# Mutating a nanobody against a bacterial YhcG N-terminal domain-containing protein

The target, a bacterial YhcG N-terminal domain-containing protein: MSDKPVSLLIPPEGYADWLGDLKTRIHAAQQRATLAVNRELVLLYWQIGRDILARQAEQGWGAKVIDRLAQDLRRAFPDMKGFSRANLMYMRAFAECFRQPKMRPV

The starting nanobody, numbered sequentially along the chain: EVQLVESGGGLVQPGGSLRLSCAASDYTSGIIAMGWYRQAPGKGREFVAAIFNETITSYADSVKGRFTISRDNSKNTVYLQMNSLRAEDTAVYYCAAFSLGGTLRMYWGQGTQVTVSS

A model of the two together, with the target as the first chain:
């Protein structure tokens, strides 16, 4: 049974600075991991948004169709978040901002 | 909660320049893209420019060659350098951000006024 503890109420010298640096490192690592995992989701959401834009322009998709799409996606993928009507409209806005093909992988 | 704070608006003569800045409040936010929209008096809000991942940029045709968007990811700050300003650029400029924190969300700033007047 190893070391005696330092006071539980007073941290060791330098502890607060070290803890601040550690929190920053943890957040940076979480952000990197999230971006790596989310690259596929970003591309998917961009494609969904682009497809919605095209259907609205070509086929006149209205609010009822977008509501139906949200319902059908939630039913098909119940474990996935982010398929509300509002989320689909955010996907459309995102695709409108980035219309260039370089968002699509080959 | 992402809070966006714009700055850099003002009054400028035609042909002049302004630089807009927008800082996101939370260092831990999952912001994947930032951009600018504008709204002229009596008109709808229109897209101006956006940047994804510091490198992928998009511009409205009306501002290409005059405006440049850039981003400092270490500060979650986007910049809009506006050169060769024209009267038709007069508008309230709104910062926007897209975050992916499980779901895709879009956030708006409160806007900064840009007035181009001779």
């Amino acid at each position: 049974m190893s070391d005696k503890p330092v006071s539980l109420l007073i941290p060791p010298e330098g502890y607060a600075d070290w803890l601040g640096d550690l929190k920053t490192r943890i957040h940076a690592a979480q952000q990197r991991a999230t971006l790596a995992v989310n690259r596929e989701l970003v591309l998917l959401y961009w494609q969904i948004g682009r497809d919605i834009l095209a259907r609205q322009a070509e086929q006149g998709w209205g609010a009822k169709v977008i509501d139906r799409l949200a319902q059908d996606l939630r039913r098909a993928f119940p474990d996935m978040k982010g398929f509300s009507r509002a989320n689909l409209m955010y996907m459309r806005a995102f695709a409108e901002c980035f219309r260039q093909p370089k968002m699509r992988p080959v | 909660e992402v809070q966006l704070v714009e700055s850099g608006g003002g009054l400028v003569q035609p042909g002049g320049s302004l630089r807009l800045s927008c800082a996101a409040s939370d260092y831990t936010s999952g912001i994947i893209a930032m951009g600018w929209y504008r709204q002229a008096p009596g008109k709808g809000r229109e897209f101006v420019a956006a940047i994804f991942n510091e490198t992928i940029t998009s511009y409205a045709d009306s501002v290409k060659g005059r405006f440049t968007i850039s981003r400092d990811n270490s500060k979650n700050t986007v910049y809009l350098q506006m050169n060769s300003l024209r009267a038709e650029d007069t508008a309230v400029y709104y910062c926007a951000a897209f975050s992916l924190g499980g779901t895709l969300r879009m956030y708006w700033g409160q806007g900064t006024q840009v007035t181009v007047s001779s």

All structures and binding effects here are model predictions, so experiments might show something different.

## 1. S58I

With S58I, predicted binding weakened. Ser58 in CDR2 had hydrogen-bonded to the backbone of target Cys97 and rested against target Phe98. The mutant could not be placed reliably, but branched isoleucine was probably too bulky there.

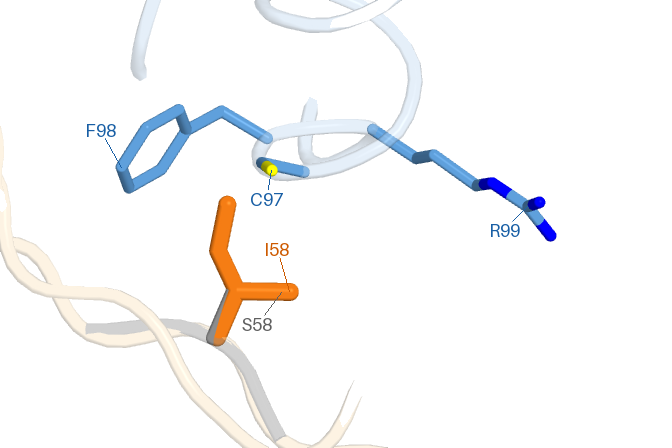
S58I overlaid on the earlier pose near target Cys97, Phe98 and Arg99, with the old side chain gray, the new one orange and the target's residues blue. Only one of the repeated predictions is pictured each time, with dashes for its possible hydrogen bonds; only those that persist from model to model count as bonds in the text.

## 2. S58R and L104I

The complex bearing S58R and L104I was predicted to be looser than the incumbent's, and its pose was uncertain. Leu104 in CDR3 had nestled among target Tyr45, Tyr90, Met91 and Phe94, its backbone hydrogen-bonded to Asn87. Either isoleucine's different branching or a long arginine at 58 could have spoiled the fit.

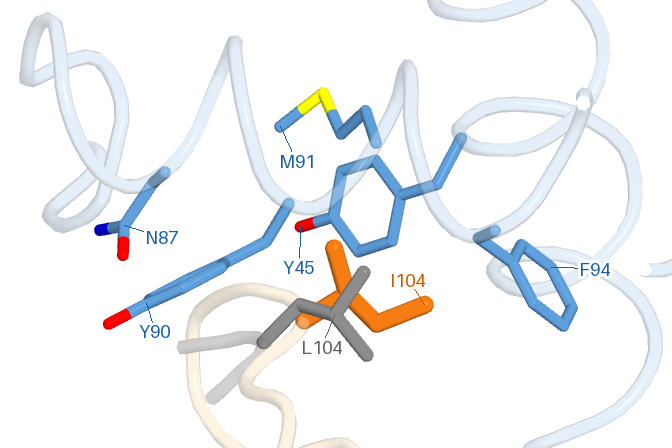
L104I with target Tyr45, Asn87, Tyr90, Met91 and Phe94.

## 3. M106R

Against the target, the M106R form was predicted to outperform the incumbent, and it took over. Like methionine, this CDR3 arginine leaned on target Tyr90, while binder Ala50 gained contact with target Cys97. Arginine may suit the tyrosine because its positive charge can interact with an aromatic ring.

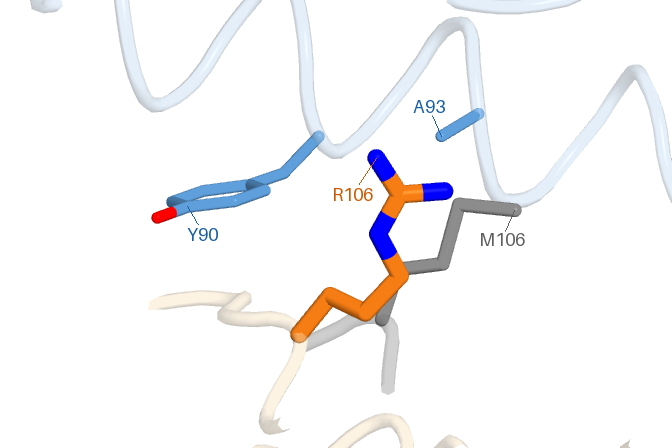
M106R beside target Tyr90 and Ala93.

## 4. F52S and S99Q

Once F52S and S99Q were made, the modelled interaction strengthened, and both were kept. Phe52 in CDR2 had touched target Val42, Phe94, Phe98 and Met103, whereas serine retained only Phe98. Binder position 99 had no lasting contact before or after. The ring may have crowded the interface, though this pair could not separate the two effects.

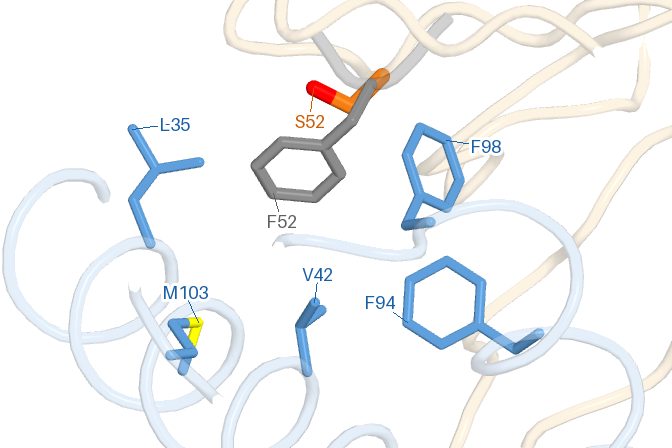
F52S with target Leu35, Val42, Phe94, Phe98 and Met103.

## 5. E54D and F98A

With E54D and F98A, predicted binding weakened sharply, leaving no dependable pose. Binder Glu54 had formed a salt bridge with target Arg39, and binder Phe98 in CDR3 had covered target Ala93, Phe94 and Cys97. Removing that ring plausibly left a hydrophobic gap, although the shorter aspartate may also have contributed.

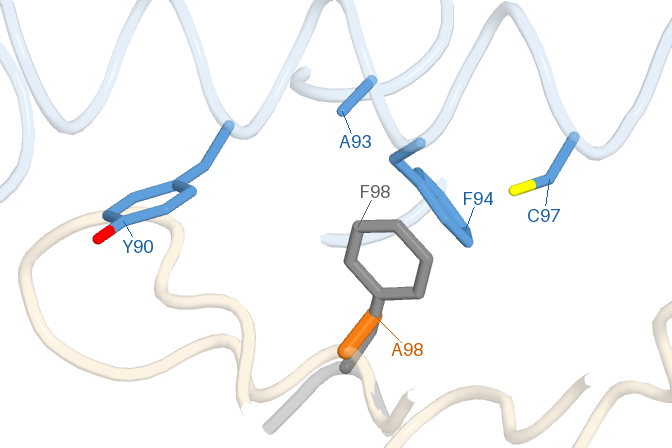
Binder F98A overlaid on the earlier pose, near target Tyr90, Ala93, Phe94 and Cys97.

## 6. S58G and T103M

The complex bearing S58G and T103M was likely no different in strength from the incumbent's, so neither was kept. Gly58 lost the hydrogen bond and only grazed target Cys97 and Phe98. In CDR3, methionine at 103 kept threonine's contact with target Lys81 but traded Gly82 for Asn87, and binder Arg105 left target Tyr90. The serine's hydrogen bond seemed dispensable, unless methionine compensated.

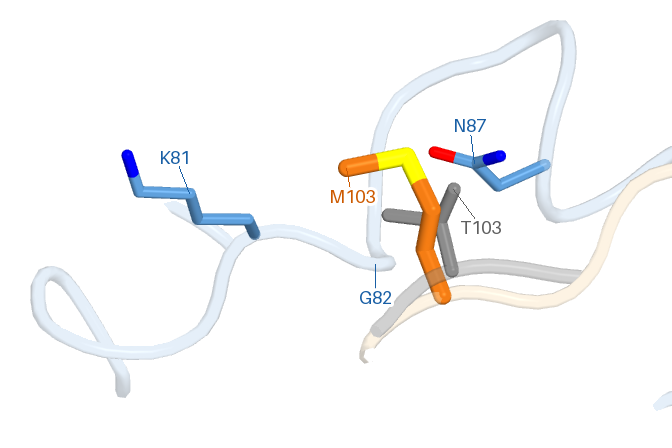
T103M near target Lys81, Gly82 and Asn87.

## 7. T55G

The T55G form was predicted to perform on a par with the incumbent, which stayed. Neither threonine nor glycine at this CDR2 position engaged the target consistently, so the side chain apparently contributed little.

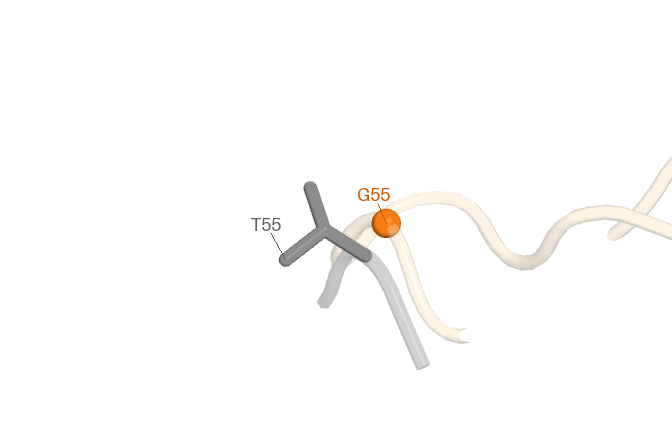
T55G, with no target residue near enough to draw.

## 8. N53S and E54G

Once N53S and E54G were made, the predicted interaction grew stronger, giving a new incumbent. Binder position 53 remained without stable contact, while Gly54 gave up the salt bridge to target Arg39 and just brushed Pro105. Binder Ser52 now lay against target Pro105 and hydrogen-bonded to its backbone, and Ser58 reached target Met103. Together, the smaller residues may have let CDR2 settle against this target loop.

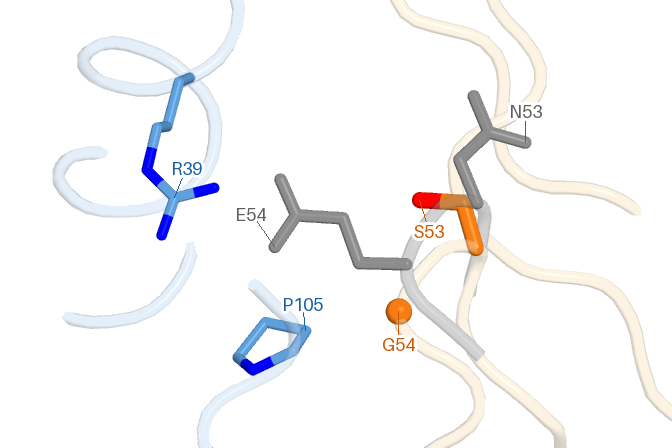
E54G and N53S with target Arg39 and Pro105.

## 9. I51A and L104D

With I51A and L104D, expected binding fell steeply and no trustworthy pose emerged. Ile51 in CDR2 had only skimmed target Phe98, while Leu104 had sat among target Tyr45, Tyr90, Met91 and Phe94. A charge in that hydrophobic site was the likelier culprit, though alanine at 51 could have loosened the nanobody's own packing.

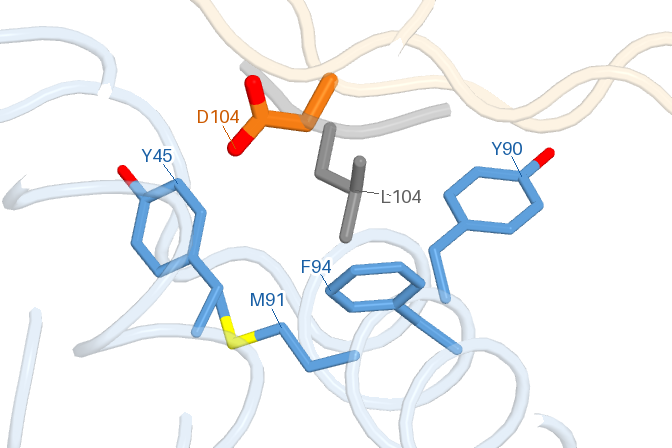
L104D overlaid on the earlier pose, among target Tyr45, Tyr90, Met91 and Phe94.

## 10. G54S and R106E

The complex bearing G54S and R106E was predicted to be far looser than the incumbent's, with its geometry unresolved. Gly54 had lightly touched target Pro105, and Arg106 had rested on target Tyr90. Glutamate would forfeit any attraction between a positive charge and that ring, while serine might have restricted the CDR2 backbone.

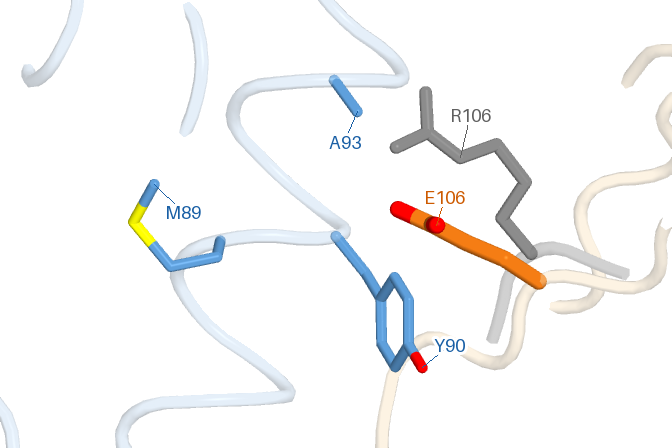
R106E overlaid on the earlier pose, near target Met89, Tyr90 and Ala93.

## 11. I51L and S58H

The I51L and S58H form fared far worse than the incumbent in the prediction. Leu51 made the same faint contact with target Phe98 as isoleucine had. His58 touched target Cys97 but lost the hydrogen bond and the contacts with Phe98 and Met103. This pointed to crowding at 58, without clearing leucine.

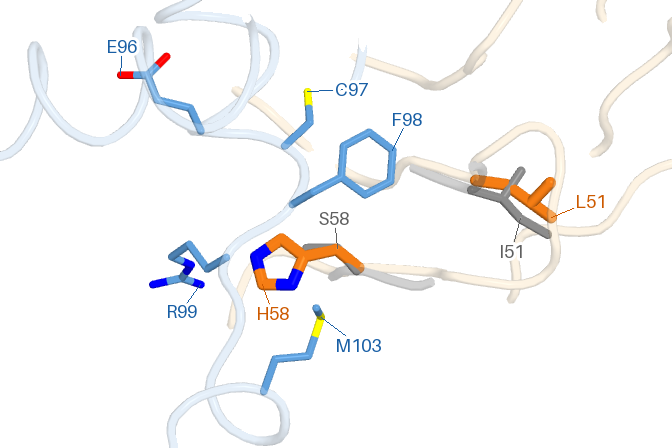
S58H and I51L with target Glu96, Cys97, Phe98, Arg99 and Met103.

## 12. T55G and T103V

Once T55G and T103V were made, the computed interaction strengthened, and both were carried forward. Gly55 had no persistent contact, and Val103 met target Lys81 and Gly82 as threonine had. Binder Ile56 gained target Phe98, while Ser52 lost its hydrogen bond to target Pro105.

Valine swaps threonine's hydroxyl for a methyl, which might suit the lysine's hydrocarbon stem. T55G alone had been neutral, but with a different CDR2, so valine could not take sole credit.

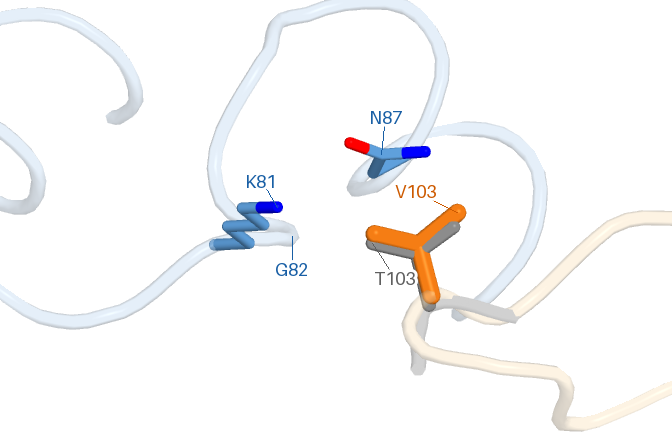
T103V near target Lys81, Gly82 and Asn87.

## 13. G54P and L104K

With G54P and L104K, predicted binding dropped greatly and the pose became unreliable. Gly54 had been glancing off target Val106, and Leu104 had still occupied the site lined by target Tyr45, Tyr90, Met91 and Phe94. Lysine would put a charge in those hydrophobic surroundings and proline would stiffen CDR2, so either could explain the loss.

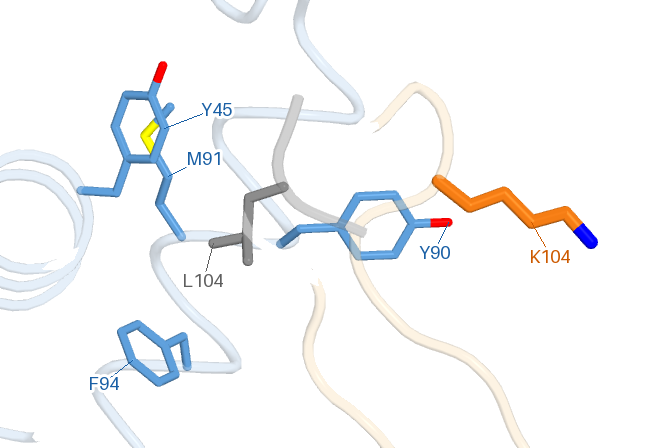
L104K overlaid on the earlier pose, among target Tyr45, Tyr90, Met91 and Phe94.

## 14. F98Y and R106Y

The complex bearing F98Y and R106Y was likely much looser than the incumbent's, and no convincing pose was found. Binder Phe98 had lain against target Ala93, Phe94 and Cys97, where an added hydroxyl may not have fitted. Tyrosine at 106 also replaced the flexible, positive side chain on target Tyr90, so the cause stayed open.

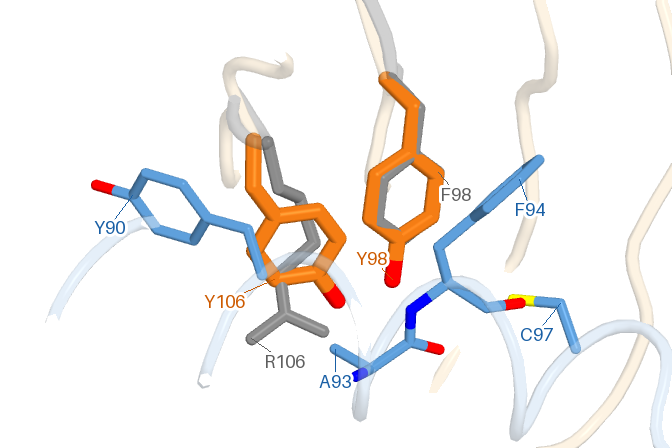
Binder F98Y and R106Y with target Tyr90, Ala93, Phe94 and Cys97.

## 15. S52F

The S52F form was predicted to perform far worse than the incumbent. Serine had touched target Phe98 and Pro105, while the restored ring kept Phe98, regained Val42 and Phe94, and lost Pro105. This lone mutation showed that serine was preferred in this background, perhaps because the ring kept CDR2 from seating against the target loop.

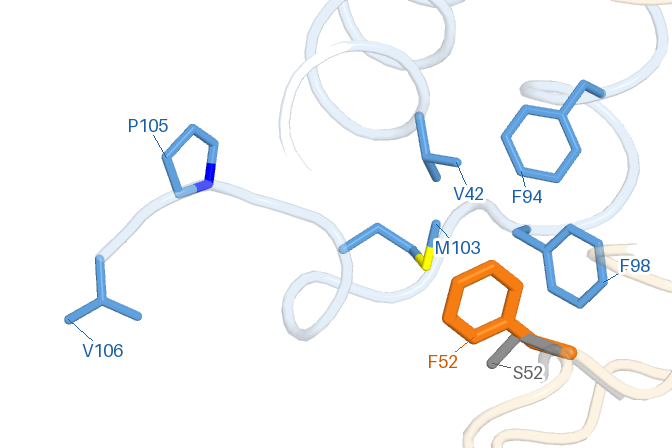
S52F with target Val42, Phe94, Phe98, Met103, Pro105 and Val106.

## 16. S58M

Once S58M was made, the modelled interaction was badly undermined, and the incumbent stood. Methionine touched target Cys97, Phe98 and Gln100 but lost serine's backbone hydrogen bond and its contact with target Met103. Since glycine had been tolerated alongside T103M, bulk seemed a better explanation than the missing bond alone.

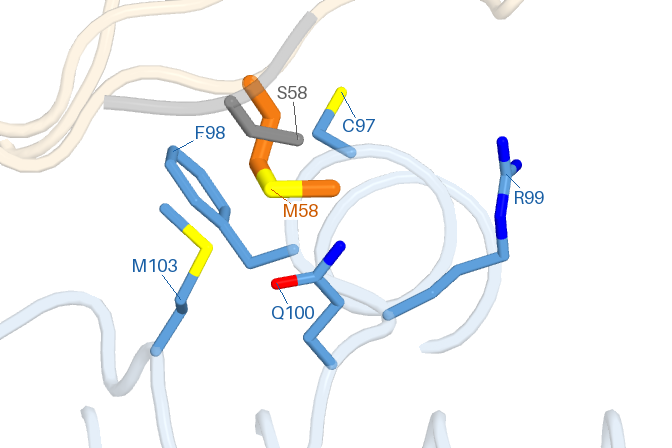
S58M with target Cys97, Phe98, Arg99, Gln100 and Met103.

## The resulting design

The best design overall was mutant 12, carrying F52S, N53S, E54G, T55G, S99Q, T103V and M106R. It was predicted to bind far better than the starting nanobody, with moderate confidence in the interface.

Its sequence: EVQLVESGGGLVQPGGSLRLSCAASDYTSGIIAMGWYRQAPGKGREFVAAISSGGITSYADSVKGRFTISRDNSKNTVYLQMNSLRAEDTAVYYCAAFQLGGVLRRYWGQGTQVTVSS

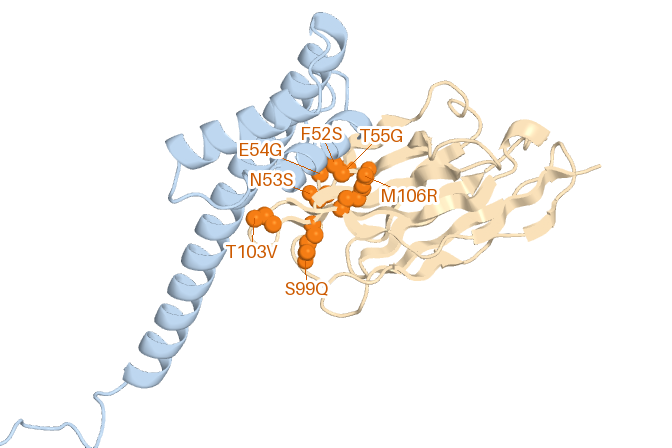
The final complex, with the target pale blue, the binder pale orange and side chains that differ from the start as orange spheres.

## What the predictions favored

On the target's helices, the predictions favored hydrophobic CDR3 side chains: Leu104 among target Tyr45, Tyr90, Met91 and Phe94, and binder Phe98 on target Ala93, Phe94 and Cys97. Every replacement at either position lost ground, though always alongside another mutation. Arginine beat methionine at 106 against target Tyr90, and valine at 103 suited target Lys81 and Gly82 when paired with Gly55. Binder Ile32, Ala33, Phe47, Ala50, Ile56, Leu100 and Arg105 also supported the interface but were never varied.

Against the target's loop residues Phe98, Met103 and Pro105, the predictions favored a compact CDR2, with serine at 52 and 58 and, less certainly, glycine at 54, even at the cost of a salt bridge. The clearest things to avoid were a phenylalanine at 52 and bulk at 58. Paired mutants also argued against charge at 104 and against glutamate or tyrosine at 106.